Student: The target is the ferric uptake regulation protein from Alphaproteobacteria.

Target sequence: MTAQHNHQHCIEDALRKADDLCTARGVRFTSLRRRILEMVWQGHKAVKAYDLLDQLAEEGGSAKPPTVYRALEFLIAEGFVHKIESLNAYVGCPHPGRPHVSQFLICERCAGIEETNSTILDDAIEQAAAKVGFQVLGRTIELRGICSDCHAGVSA

Starting minibinder sequence: MSEEEKERVKKALAAFFAKYEDHPNYNELWFAAGAKFGPDIADEALEEAMKLLPDEQFDEDAREGMRLLLQ

This is the structural model for those sequences.
Amino acid sequence: MTAQHNHQHCIEDALRKADDLCTARGVRFTSLRRRILEMVWQGHKAVKAYDLLDQLAEEGGSAKPPTVYRALEFLIAEGFVHKIESLNAYVGCPHPGRPHVSQFLICERCAGIEETNSTILDDAIEQAAAKVGFQVLGRTIELRGICSDCHAGVSA
Amino acid sequence: MSEEEKERVKKALAAFFAKYEDHPNYNELWFAAGAKFGPDIADEALEEAMKLLPDEQFDEDAREGMRLLLQ
């Protein structure tokens, strides 16, 4: 089965989930916030804020950069978008609704990003922190490596 | 640009964008920053601007940022 992702279906699903959650939470899902989430999902790779702003300007938008950054902060706070800290770039969250810990696998050859969730890793981190009495309030887990496609690639 | 020059430019641009958030040509100036110094510097300067706590150098840094963008 070809894993040729139907981006339009995933985009529509992400926007519907965000709209439903914002309504339930009593927060505004403005047209700008919606458009930014859409653009983040349209990309196959993490997207930089500069590129989002460039795209909005090409579409004739007049949103100021701080307004776009505040929209990104909103989308992250509501769980719709993740910031990939090592890339200073953003990806859509496929499972919005509540905070969750994800691990990001970043391919150094194609810049592809895979999100994983490992309870074994989460448990190990909690155990290591507990040994020194440290309470984990947050974490960022980003792994740089070579994805399966590039690992099996045609070049040496 | 050296890393020292990059940090000086980012600090000046951050102060400028923090001080002049309502500037009528804000978008054009921000894109000009990206064109002149690179998108990563523009991006980082704006992120810094949004969390900036003004210090005694704030006004001078903002004037330097204005100078960098208008030349």

Tutor: Every structure and change in binding described here is a computed prediction, not a measurement.

Student: Which way does affinity for the target move with the binder mutation N25F?

Tutor: Nowhere much; predicted affinity stays about the same. N25 sits in a binder loop with no lasting contact with the target, and phenylalanine finds none either. An aromatic ring presumably adds little without a surface to rest against. The starting sequence remains the working design.

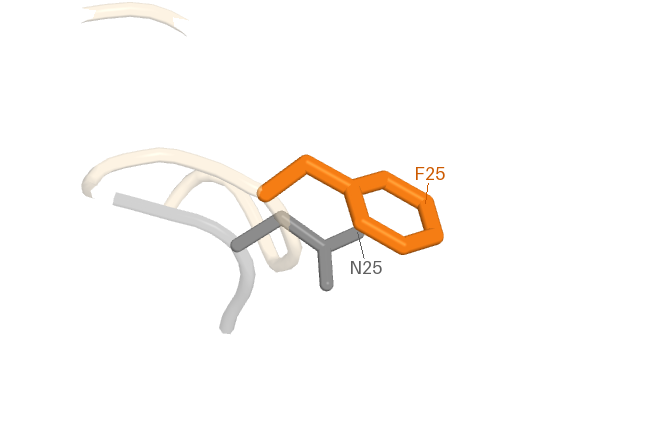
N25F is shown with the old side chain in gray and the new one in orange, while target residues, blue in these close-ups, are too distant to appear. These views use one predicted model apiece and draw its polar contacts as dashes; only those that persist from model to model count as bonds in the text.

Student: Does the E21M variant bind more tightly than the working design?

Tutor: No, it is predicted to bind less tightly. E21, in a binder loop, forms a salt bridge with the target's R70. Methionine has a similar reach but no charge, so losing that pairing is a plausible cause, although the variant cannot be placed reliably on the target. E21 stays.

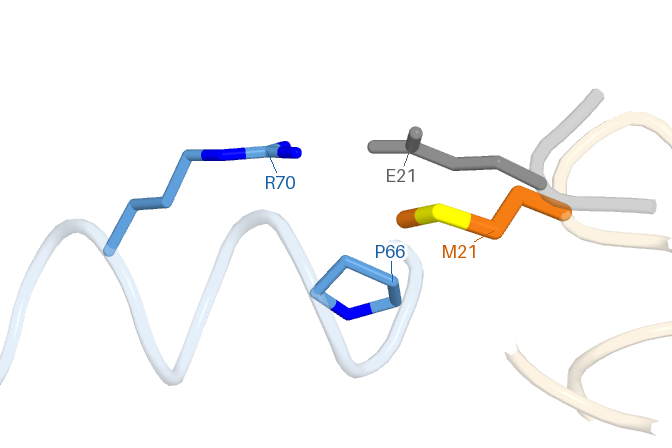
E21M is shown with the target's P66 and R70.

Student: Could F31L cost the binder some of its grip?

Tutor: Yes, the modelled grip loosens. F31, on the binder's second helix, lies against the target's Y50, L53, D54 and A57. Leucine is still hydrophobic, but smaller and without a flat ring. Its contacts are uncertain, though it may cover this helical surface less well. The mutation is dropped.

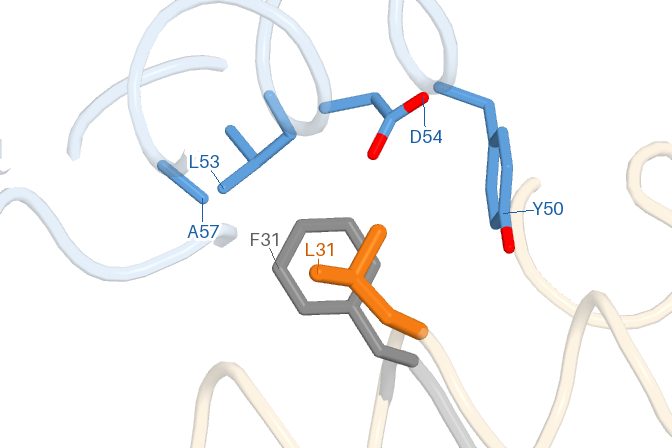
F31L is shown with the target's Y50, L53, D54 and A57.

Student: Does F31M tend to improve or spoil binding?

Tutor: It tends to spoil it, according to the prediction. Methionine is flexible and can adapt to many hydrophobic surfaces, yet no dependable bound arrangement emerges. A slender chain is probably a poor substitute for a broad ring against the target's Y50 and L53. F31 is kept.

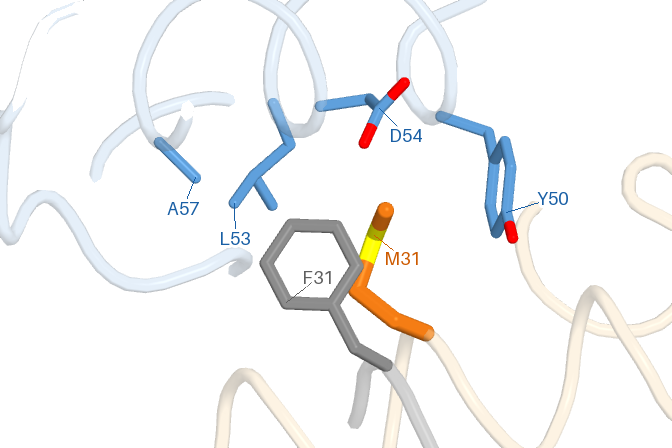
F31M appears beside target residues Y50, L53, D54 and A57.

Student: Would F31V leave the binder worse at holding the target, or better?

Tutor: Worse, as modelled, so the working design is unchanged. Valine is short, branches close to the backbone and is less suited to helices. Where it would sit is unclear, but with leucine and methionine also falling short, hydrophobicity alone seems insufficient to replace the ring's packing.

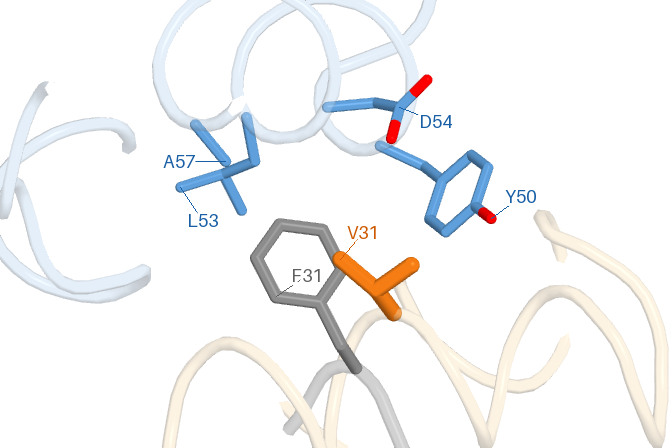
F31V is drawn with the target's Y50, L53, D54 and A57.

Student: In which direction does F37Y move the affinity?

Tutor: The computed affinity stays roughly put. F37 is also on the binder's second helix, but neither it nor the tyrosine engages the target consistently. The added hydroxyl apparently has no partner across the interface, and the mutation is not carried forward.

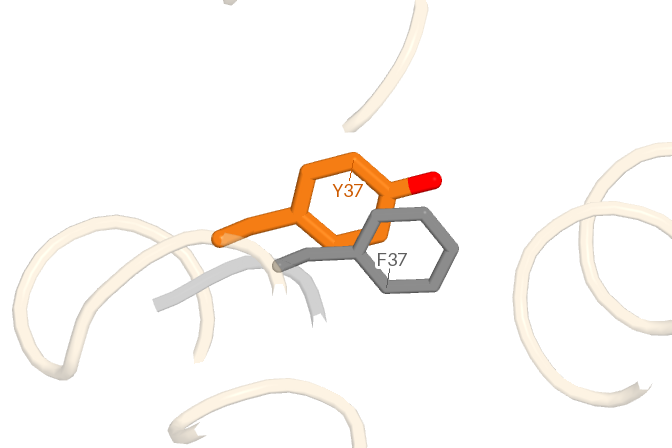
F37Y is shown with no target residue near enough to draw.

Student: Does the W30I variant hold the target more tightly than the working design?

Tutor: No, less tightly, by the prediction. W30, on the binder's second helix, rests against the target's Y50, L53 and P65. The isoleucine variant has no trustworthy placement. A compact, branched side chain probably cannot span those residues as an aromatic ring does, so W30I is set aside.

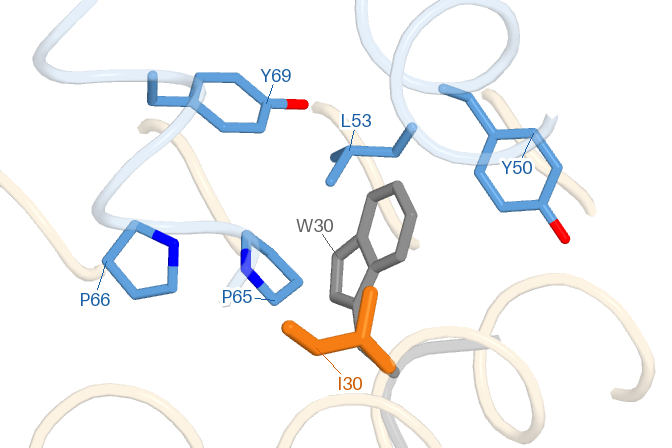
W30I, laid onto the earlier design's pose, is shown with the target's Y50, L53, P65, P66 and Y69.

Student: Could A35R weaken the binder's grip?

Tutor: No, the predicted grip tightens. A35, on the binder's second helix, only grazes the target's Y50, and arginine does no more despite its length and charge. The contacts do not explain the gain. A35R becomes part of the working design.

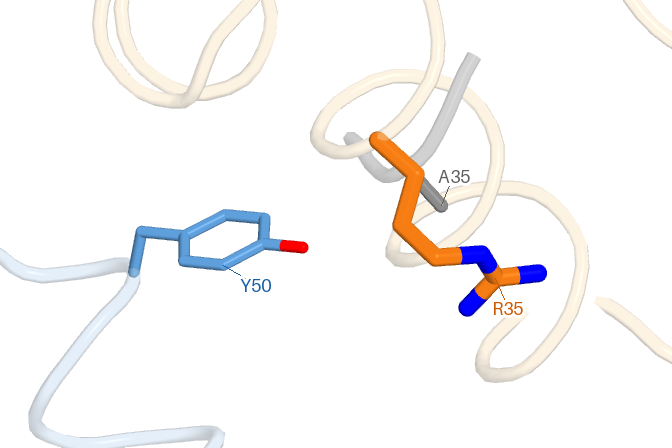
A35R is shown with the target's Y50.

Student: Is M66L likely to improve binding or spoil it?

Tutor: It seems to do neither in the prediction. Position 66 is on the binder's fourth helix, where neither methionine nor leucine keeps up any contact with the target. This exchanges one hydrophobic side chain for another outside the interface. The working design still carries only A35R.

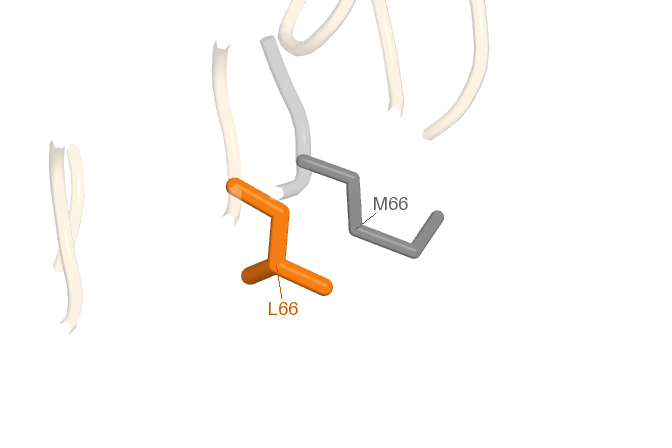
M66L is shown without target residues, none being close enough.

Student: With A35R in place, would F31L give a weaker binder or a stronger one?

Tutor: A weaker one again, as computed. In this working design, the binder's F31 lies against the target's Y50, L53, D54 and A57, and its backbone hydrogen-bonds to Y50. With leucine, the bound arrangement is once more uncertain. A35R does not appear to relieve the need for the ring, and F31 stays.

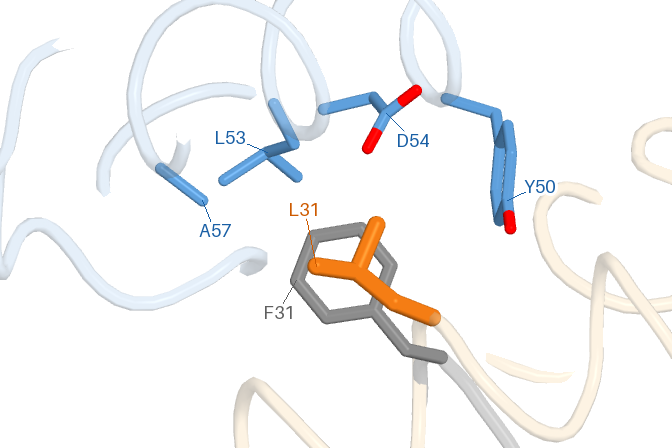
F31L appears among target residues Y50, L53, D54 and A57.

Student: Where does the affinity go with P39E?

Tutor: Sharply downward, in the prediction. P39, on the binder's third helix, leans on the target's Y50, and the glutamate variant cannot be positioned with confidence. Beside Y50 the target carries the acidic D51, so an added negative charge may be repelled there. P39E is rejected.

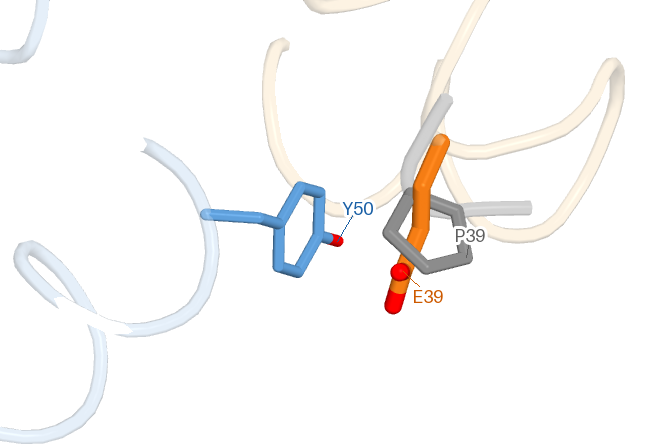
P39E is shown with the target's Y50.

Student: Does the L46E variant bind more tightly than the working design?

Tutor: No, it is expected to bind far less tightly. L46, on the binder's third helix, covers the target's P65, P66 and Y69, a largely nonpolar patch of rings. Glutamate's contacts cannot be trusted, but burying a charge there would probably strip away its water without supplying a partner. The mutation is discarded.

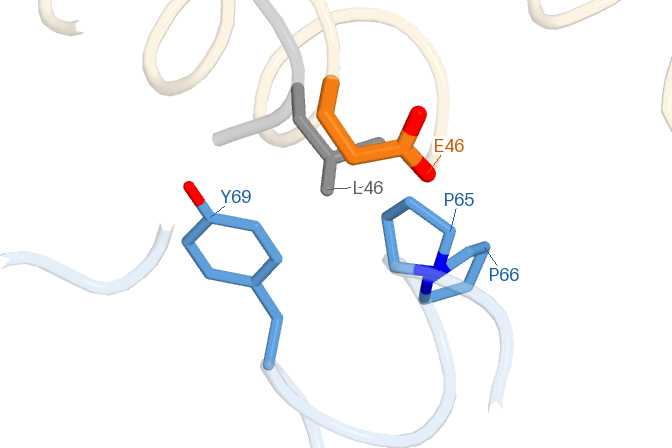
L46E is drawn with the target's P65, P66 and Y69.

Student: Could D43T cost the binder some of its hold?

Tutor: Yes, the modelled hold loosens. D43, on the binder's third helix, touches the target's Y50 and hydrogen-bonds both to that residue's backbone and to Y69. Threonine leaves the complex poorly defined. Its single neutral hydroxyl probably cannot serve both partners as a carboxylate can, and D43 is retained.

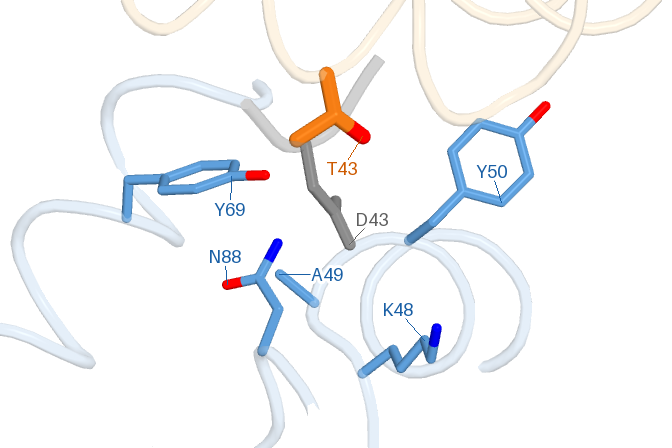
D43T is shown with the target's K48, A49, Y50, Y69 and N88.

Student: Does W30Q tend to help binding or harm it?

Tutor: It is predicted to harm it greatly. The binder's W30 now contacts the target's Y50, L53, P65 and Y69, whereas the glutamine variant has no reliable fit. A flexible, polar amide seems a poor match for that broad, mostly hydrophobic surface. The working design does not change.

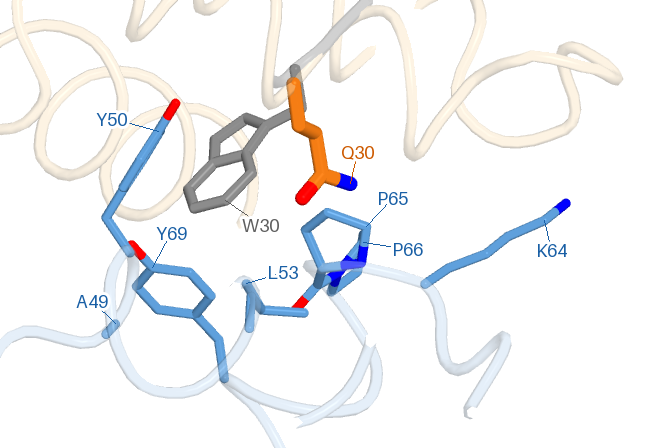
W30Q, laid onto the earlier design's pose, appears with the target's A49, Y50, L53, K64, P65, P66 and Y69.

Student: Hypothetically, would E47D make this a worse binder or a better one?

Tutor: Worse, by the prediction. From the binder's third helix, E47 runs along the target's Y69 and forms a salt bridge with its K83. Aspartate keeps the charge but is one carbon shorter and less favorable in a helix. Its placement is uncertain, so either lost reach or a less stable helix could be responsible. E47 stays.

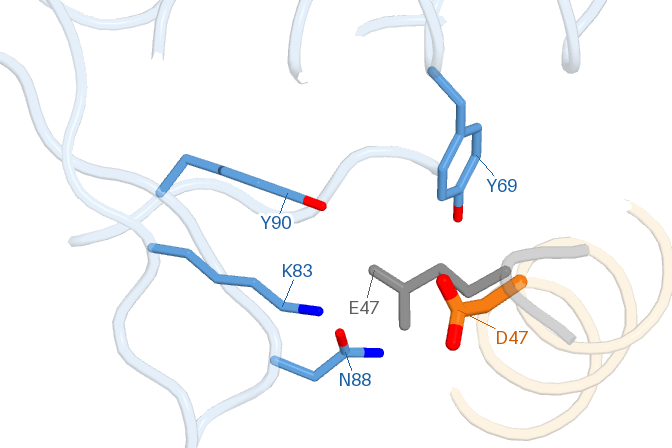
E47D is shown with the target's Y69, K83, N88 and Y90.

Student: Which direction does the affinity take with L46M?

Tutor: Upward, and by a large predicted margin. Methionine meets the same target residues as leucine, P65, P66 and Y69, so no new partner explains the gain. Its unbranched, flexible chain may settle more closely among the rings while keeping the nonpolar character that glutamate lacks. L46M joins A35R in the working design.

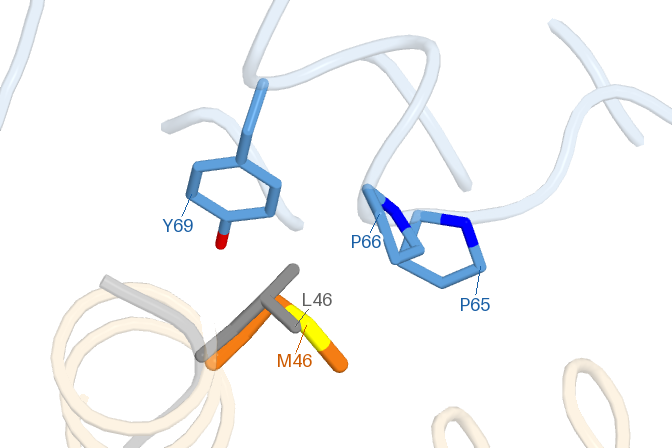
L46M appears beside the target's P65, P66 and Y69.

Student: Does the P39K variant bind more tightly than that working design?

Tutor: Yes, more tightly, as modelled. Proline contacts only the target's Y50. Lysine keeps that contact, lies against the target's K48 and forms a salt bridge with its D51. Nearby, the binder's D40 gains a hydrogen bond to the target's N88. The opposite outcomes for lysine and glutamate suggest that the sign of the charge matters here. P39K is carried forward.

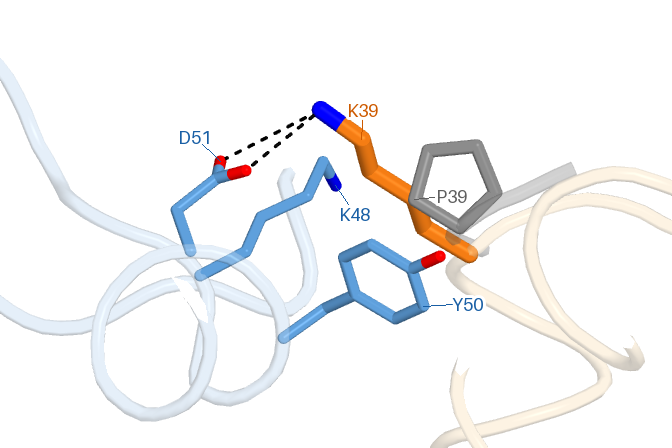
P39K is shown with the target's K48, Y50 and D51.

Student: Could W30Y cost the binder some of its grip?

Tutor: No, the computed grip tightens, and W30Y is kept. Tyrosine gives up tryptophan's contact with the target's Y69 but still rests on Y50, L53 and P65, and it adds a hydrogen bond to the backbone of Y50. Unlike isoleucine or glutamine, it offers an aromatic face with a hydroxyl at the tip, which may be why it suits this site.

Other contacts shift too and could contribute. The binder's K39 now also packs against the target's D51, while the binder's D43 gains contact with the target's A49 and regains its hydrogen bond to the Y50 backbone. The binder's D40 and D43 both lose hydrogen bonds to the target's N88.

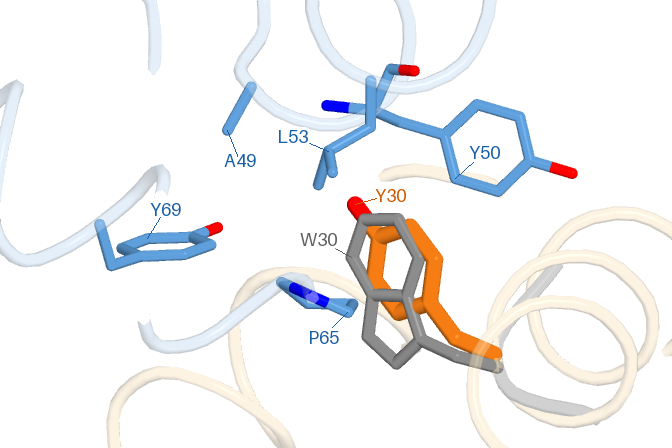
W30Y is drawn with the target's A49, Y50, L53, P65 and Y69.

Student: Which design comes out best overall?

Tutor: The one carrying W30Y/A35R/P39K/L46M. It is predicted to bind far better than the starting design, and its interface is modelled with confidence.

Final sequence: MSEEEKERVKKALAAFFAKYEDHPNYNELYFAAGRKFGKDIADEAMEEAMKLLPDEQFDEDAREGMRLLLQ

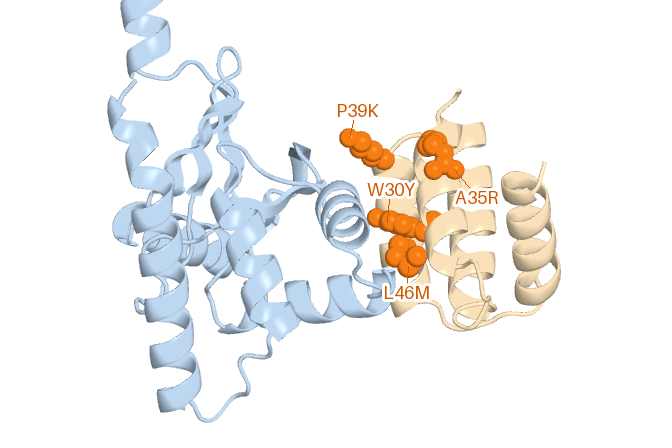
The whole final complex is shown with the target in pale blue, the binder in pale orange and the side chains of W30Y/A35R/P39K/L46M as orange spheres.

Student: What does this target want from a binder?

Tutor: The predictions favor covering two neighboring target patches, one around Y50 and L53 and one around P65, P66 and Y69, with the binder's second and third helices. Aromatic rings do best at binder positions 30 and 31: a tyrosine that also hydrogen-bonds to the target's backbone, then a phenylalanine. Position 46 favors a nonpolar chain, with methionine well ahead of leucine.

Around that core, they favor matched polar partners: lysine at binder position 39 for the target's D51, aspartate at 43 for the target's Y69 and Y50 backbone, and glutamate at 47 for its K83. Glutamate also beats methionine at binder position 21, though in the final model its backbone bonds to the target's K64 and the R70 salt bridge is absent. Arginine at 35 helps for reasons the contacts leave open.

They disfavor nonaromatic replacements at binder positions 30 and 31, negative charge at 39 or 46, threonine at 43 and a shorter acid at 47. The mutations tried outside the interface, at 25, 37 and 66, leave predicted binding about where it is.